# Mutations of a helical minibinder against an Actinomycetota DNA-binding protein

The binder covered two neighboring surfaces of its target, a DNA-binding protein from Actinomycetota: a proline-rich loop, and a helical face with a hydrophobic center and a polar rim. All structures and binding outcomes came from computation rather than measurement.

Target sequence: MERKHDLDRTRSADQAQGQRERDAQDRLMELGADRLEPRPWRPGPVPPTAVDLTQYALWRSADLTRDDLLSALALLPAARAEVEGVEIGLLFAARNEGLTWTQIAEAMGFHSPQACQQYVTRLSARQDKRT

Starting binder, 69 residues: SAEEAAIEVYKERLREIARQIRKAVRMIEANPGDDPDDSALDLLLGLQFYNNALARFLKFLAYLKRKRG

This is the structural model for those sequences.
């Protein structure tokens, strides 16, 4: 009984967040984000990313209502997840090309390879929570 | 159509990442003296990279369904 109630609340909260993100995307598209240029990694019918949308909202922030600003803020978790996904892919590609953690730490500005690996472990753990 | 072309872009991206993961497995096999914790992390990063690409594809398919509805 309590476990079923908790699961129902979790499903409802996940659905509500997904709906807020979809609504925010749709509103920013109505405000002109639909005219953002496509990229090779985001061909024409694919909508702008959360990073693109939040940057667009900031660029247009003087024109946004309070509700539009709240919609843009709702996209920030998705935008952070997108950047972290890029980090995961680049770190994998670097390791797959034989780069050492020392080289990666230097490139990313860590003071040591151990600090870099700790960061990457925490990054990976955050990705697991999202799945 | 443009939508079909975008779907093929996602599919080819997934195939490319799968090839990179197979390369990572071959590198582990070729370097048996490597730290196994590093090898496990490398594979986990690759699987997460693939999962992120798959999630973007599924999100695009959901977007197309929503647009038609």
């Amino acid at each position: 009984m309590e476990r079923k109630h908790d699961l129902d609340r979790t499903r409802s909260a996940d659905q509500a967040q997904g709906q807020r993100e979809r609504d925010a995307q749709d509103r920013l598209m109505e405000l002109g984000a639909d005219r953002l240029e496509p990229r090779p990694w985001r061909p024409g019918p694919v909508p702008p990313t959360a990073v693109d949308l939040t940057q667009y909202a900031l660029w247009r922030s003087a024109d946004l209502t309070r509700d539009d600003l709240l919609s843009a803020l709702a996209l920030l978790p998705a935008a952070r997840a997108e950047v972290e996904g890029v980090e995961i892919g680049l770190l994998f590609a670097a390791r797959n090309e034989g780069l050492t953690w020392t080289q990666i730490a230097e490139a990313m500005g860590f003071h040591s390879p151990q600090a870099c690996q700790q960061y990457v472990t925490r990054l990976s753990a955050r990705q697991d929570k999202r799945t | 159509s443009a939508e079909e072309a975008a779907i093929e872009v996602y599919k080819e991206r997934l195939r490319e990442i799968a090839r990179q993961i197979r390369k990572a497995v071959r590198m582990i096999e070729a370097n048996p003296g490597d730290d196994p914790d590093d090898s496990a992390l490398d594979l986990l990063l690759g699987l997460q990279f693939y999962n992120n690409a798959l999630a973007r594809f599924l999100k695009f398919l959901a977007y197309l369904k929503r647009k038609r509805g």

Both binder helices reached the target loop around Pro45 and the helical face around Phe92. Each mutant was made from, and compared with, the best design so far, called the reference.

## L45V

Binder Leu45, in helix 2, rested against target Ile88, Phe92 and Val120. According to the prediction, L45V bound worse than the reference and was not kept. Valine retained Ile88 and Phe92 but lost Val120, suggesting that this hydrophobic patch needed the reach of leucine.

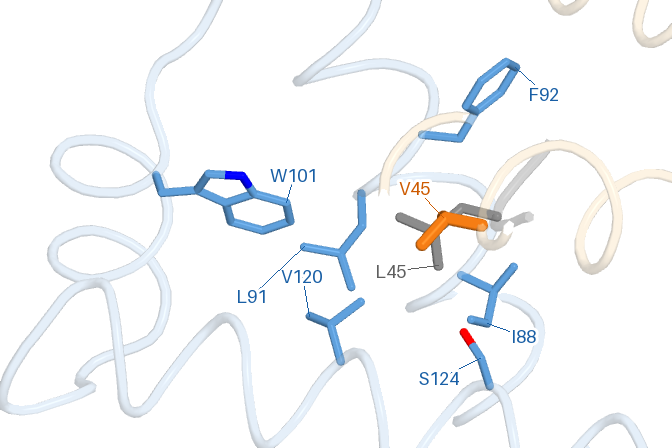
L45V near target Ile88, Phe92 and Val120, with the old side chain gray, the new one orange and target residues blue. These views use one predicted model apiece and draw its polar contacts as dashes; the text counts only contacts that most of the models share.

## G46F

Binder Gly46, in helix 2, only grazed target Phe92. In the modelled complex, G46F bound less favorably, so glycine stayed. The ring packed against Phe92, but binder Gln20 and Lys23 lost their hydrogen bonds to target Asn96. The added bulk may have displaced helix 1.

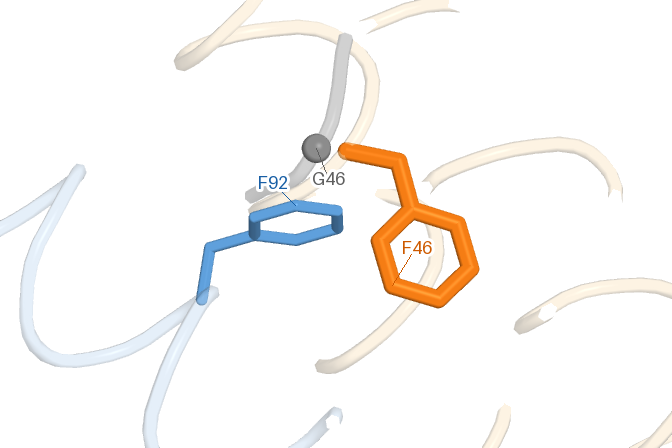
G46F beside target Phe92.

## K23Q

Binder Lys23, in helix 1, lay against target Asn96, hydrogen-bonded to its backbone and formed a salt bridge with Glu97. The computed verdict on K23Q was an equivalent binder, and the reference stood. Glutamine kept only the packing, so the two polar links probably added little net stability.

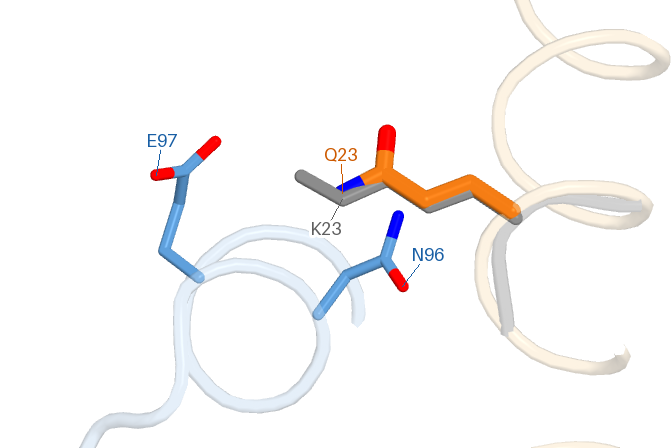
K23Q with target Asn96 and Glu97.

## L44Y and G46I

In helix 2, binder Leu44 brushed target Ser124, as Gly46 did target Phe92. When L44Y and G46I were modelled together, the complex was destabilized, and neither was kept. Tyr44 remained peripheral. Ile46 met Phe92, while binder Ile21 lost it and binder Gln48 lost its bond to the Ser124 backbone. Crowding at position 46 was again plausible, although the mutations were not separated.

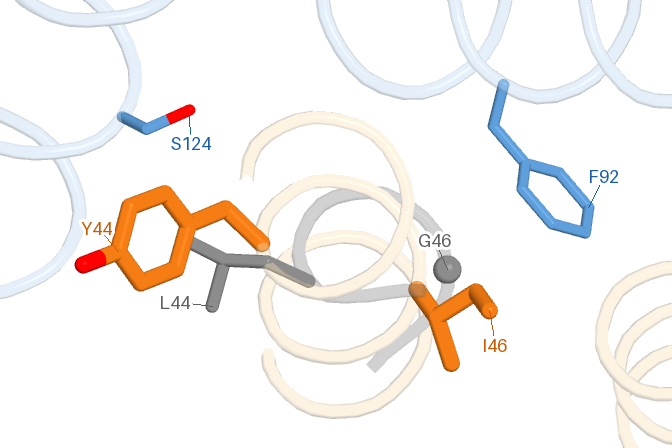
L44Y and G46I with target Phe92 and Ser124.

## V9F

Binder Val9, in helix 1, touched Pro43 of the target loop. Predicted binding moved upward with V9F, which became the reference. Phenylalanine kept Pro43 and added target Trp41, probably because its broad ring covered more of the loop's nonpolar surface.

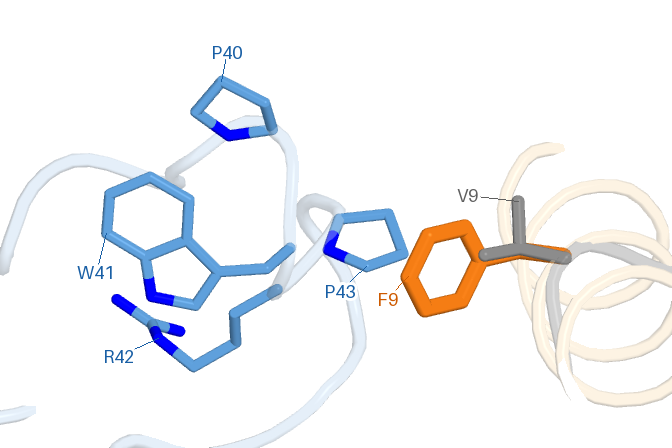
V9F beside target Trp41 and Pro43.

## A24L

Binder Ala24, in helix 1, sat against target Phe92 and made a backbone hydrogen bond to Asn96. Following A24L, the complex showed unchanged predicted binding, and alanine stayed. Leucine made only glancing contact with both residues. Binder Ile21 lost Phe92 and binder Lys23 lost Asn96, perhaps offset by a new hydrogen bond from binder Gln20 to Asn96.

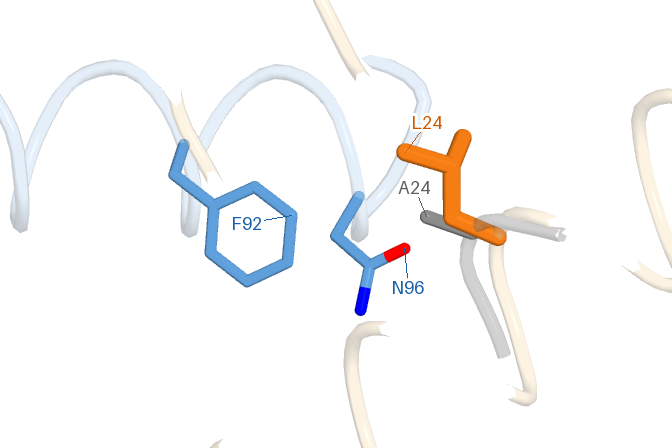
A24L with target Phe92 and Asn96.

## G46L

Leucine replaced binder Gly46, which lay at the edge of contact with target Phe92. The G46L mutant was predicted to bind far worse and was discarded. Leucine engaged Phe92, but binder Ile21 lost that ring, and binder Gln20 and Lys23 lost hydrogen bonds to target Asn96. A side chain here seemed to compete with helix 1 for space.

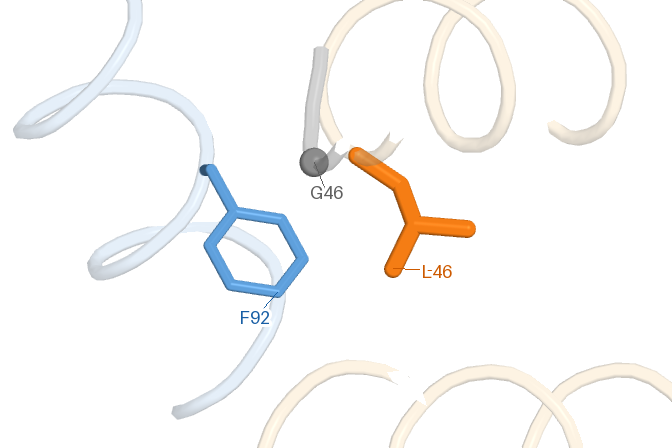
G46L beside target Phe92.

## F9H and Q20M

In helix 1, binder Phe9 covered target Trp41 and Pro43, while binder Gln20 touched target Phe92 and bonded through its backbone to Asn96. In the modelled complex, the mutant carrying F9H and Q20M bound about as favorably as the reference and was not adopted. His9 kept both loop contacts. Met20 kept Phe92 and added target Ala93 but lost the backbone bond. The mutations could each have been neutral or could have cancelled out.

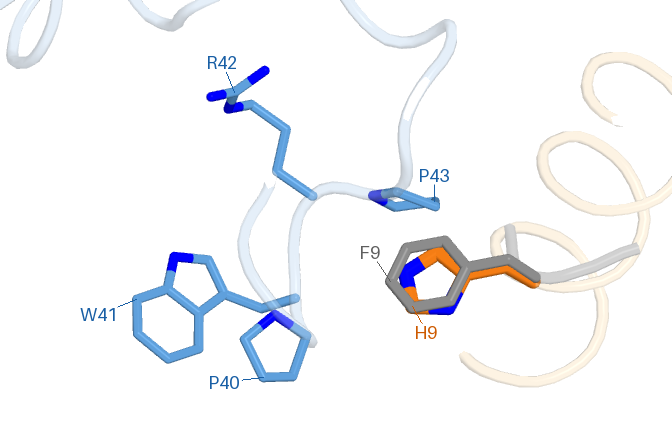
F9H beside target Trp41 and Pro43.

## D42Y

Binder Asp42, in helix 2, lay against target Arg95 in a salt bridge. The prediction classed D42Y as an equivalent binder, leaving the reference in place. Tyrosine contacted target Phe92, Arg95 and Asn96, hydrogen-bonding to the last. Binder Asp38 took over the salt bridge and switched its hydrogen bond from target Gln117 to Trp101, which may have compensated for the removed charge.

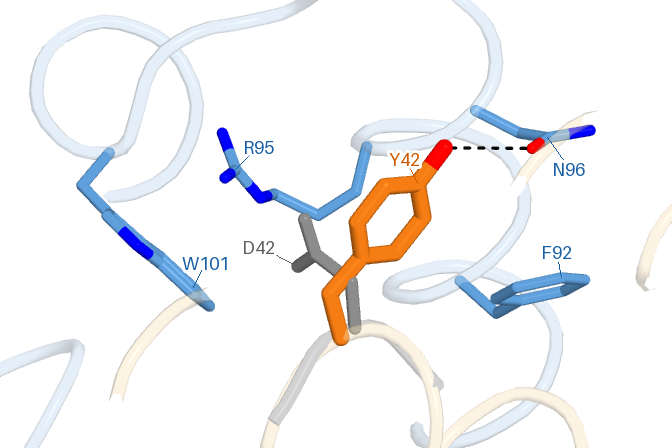
D42Y among target Phe92, Arg95, Asn96 and Trp101.

## F9Y and G46Y

Binder Phe9 spanned target Trp41 and Pro43, and binder Gly46 scarcely reached target Phe92. When F9Y and G46Y were modelled, the complex was greatly destabilized, and both were dropped. Tyr9 lost Trp41. Tyr46 pressed on Phe92, while binder Gln20 and Lys23 lost their links to target Asn96. This resembled the other position 46 mutants, although Tyr9 may also have contributed.

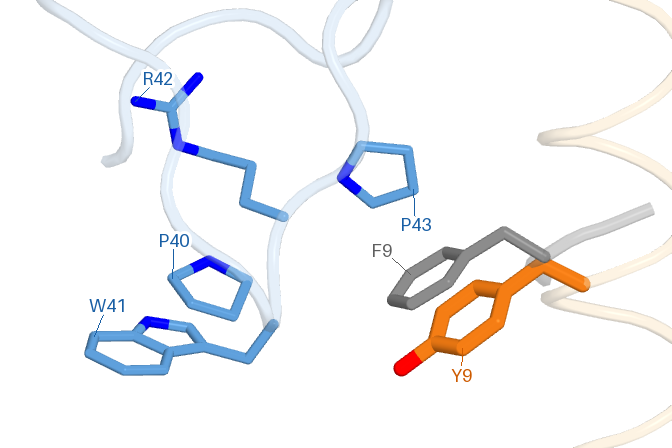
F9Y beside target Trp41 and Pro43.

## Q20M and D34G

Binder Gln20 contacted target Phe92 and Asn96, whereas Asp34, in the binder's connecting loop, had no lasting target contact. Computed binding rose with Q20M and D34G, and both joined V9F in the reference. Met20 packed against target Phe92 and Ala93, this time keeping the backbone bond to Asn96. Methionine plausibly suited that nonpolar surface, and glycine may have eased the turn between the helices, but neither mutation was tested alone.

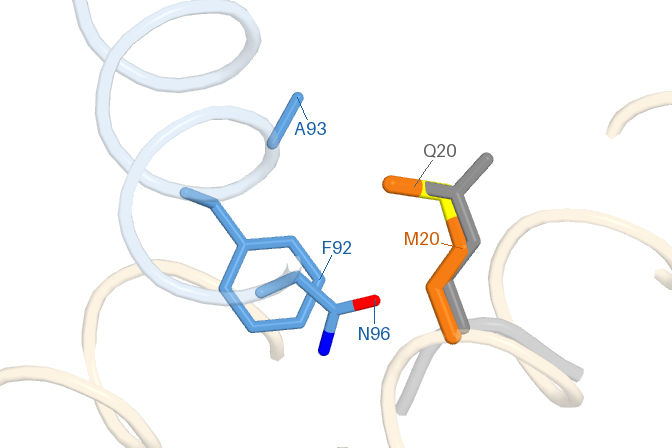
Q20M with target Phe92, Ala93 and Asn96.

## Q48Y

Binder Gln48, in helix 2, leaned on target Ile88 and Ser124 and hydrogen-bonded to Ser124 and Asp128. Following Q48Y, predicted binding was essentially unchanged, and glutamine stayed. Tyrosine lay across target Ser124, Gln127 and Asp128, bonding only to Asp128. The broader packing may have balanced the loss of Ile88 and the Ser124 bonds.

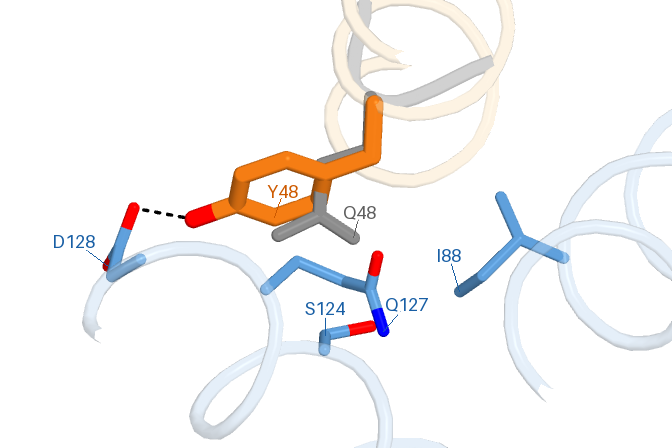
Q48Y with target Ile88, Ser124, Gln127 and Asp128.

## N52Y and R66Y

In helix 2, binder Asn52 hydrogen-bonded to target Gln127. Binder Arg66 formed a salt bridge with target Asp26 and touched the like-charged Arg22. According to the prediction, the mutant with N52Y and R66Y bound far worse, and it was discarded. It could not be placed reliably on the target, so no contacts explained the loss or tied it to either mutation.

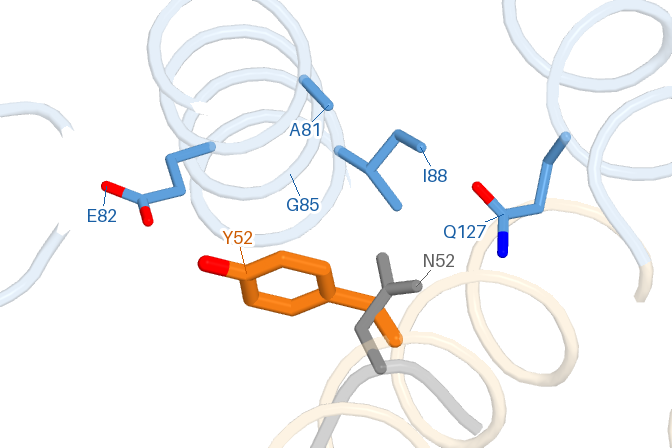
N52Y near target Gly85, Ile88 and Gln127.

## Q48S and R66E

Binder Gln48 bridged target Ile88, Ser124 and Asp128, and binder Arg66 paired with target Asp26. With Q48S and R66E, modelled binding was less favorable, and neither was kept. Ser48 retained Ile88 and the Asp128 bond but lost Ser124, while Glu66 found no stable partner. The shorter side chain, the charge reversal near Asp26, or both could have been responsible.

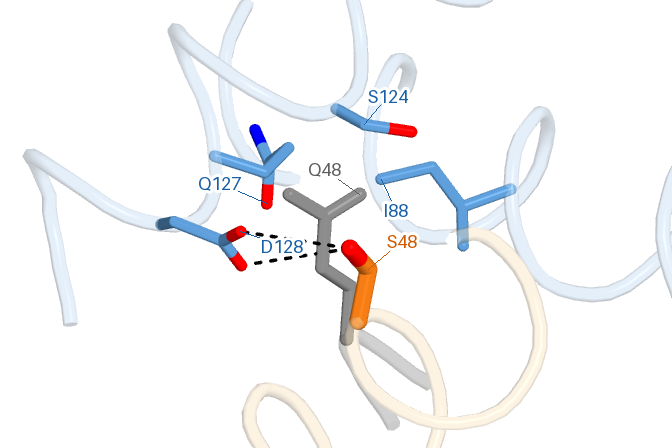
Q48S with target Ile88, Ser124 and Asp128.

## L44K

Binder Leu44 made only marginal contact with target Ser124. The computed verdict on L44K was an improved binder, and it became the reference. Lysine formed a salt bridge with target Asp128, and binder Phe60 regained a contact with target Pro47. A long, positively charged side chain probably suited this acidic spot on the rim better than leucine did.

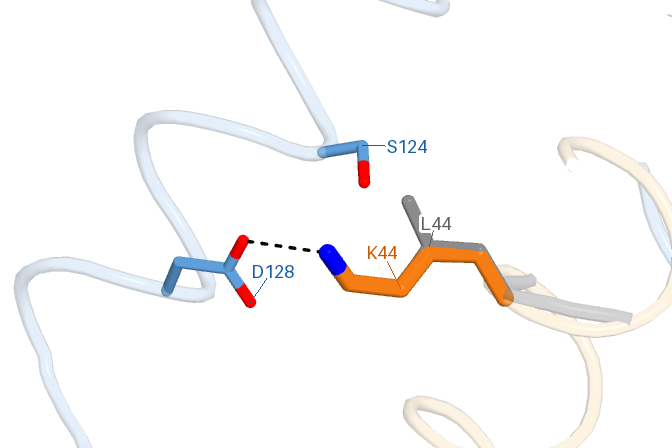
L44K with target Ser124 and Asp128.

## A2E

Binder Ala2, at the start of helix 1, touched target Pro45. When A2E was modelled, the complex was essentially unaffected, and alanine stayed. Glutamate kept the same contact and found no charged partner, probably leaving its carboxylate in solvent.

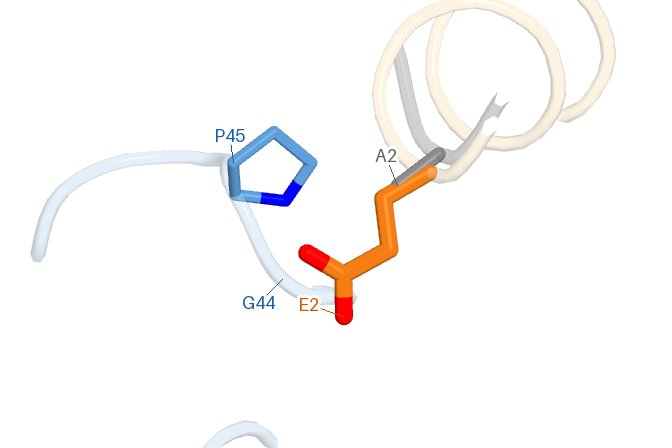
A2E beside target Gly44 and Pro45.

## The final design and what the target favored

The best design carried V9F, Q20M, D34G and L44K. It was predicted to bind far better than the start, and its interface was modelled with confidence.

Final sequence: SAEEAAIEFYKERLREIARMIRKAVRMIEANPGGDPDDSALDLKLGLQFYNNALARFLKFLAYLKRKRG

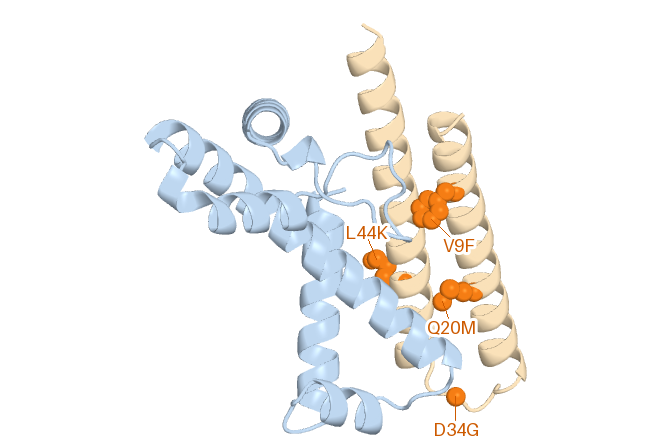
The final complex, with the target pale blue, the binder pale orange and side chains that differ from the start as orange spheres.

The predictions favored a hydrophobic center around target Phe92, formed by binder Met20, Ile21, Ala24, Leu45 and Phe49. Position 45 did better with the longer leucine than with valine. Position 46 did best as glycine: every mutant with a bulky residue there was predicted to bind worse, gaining contact with Phe92 while losing contacts from helix 1. At the target loop, phenylalanine was preferred at binder position 9, where it spanned target Trp41 and Pro43.

At the rim, the predictions favored a positive charge at binder position 44, facing target Asp128. They also supported keeping the polar binder residues Gln48, Asn52 and Arg66, although the losses there came only from double mutants and position 48 tolerated tyrosine. The substitutions tried at positions 2, 23, 24 and 42 made little difference. Overall, this target favored nonpolar side chains that extended existing patches and a matching charge at the edge, with no added bulk between the binder helices over Phe92.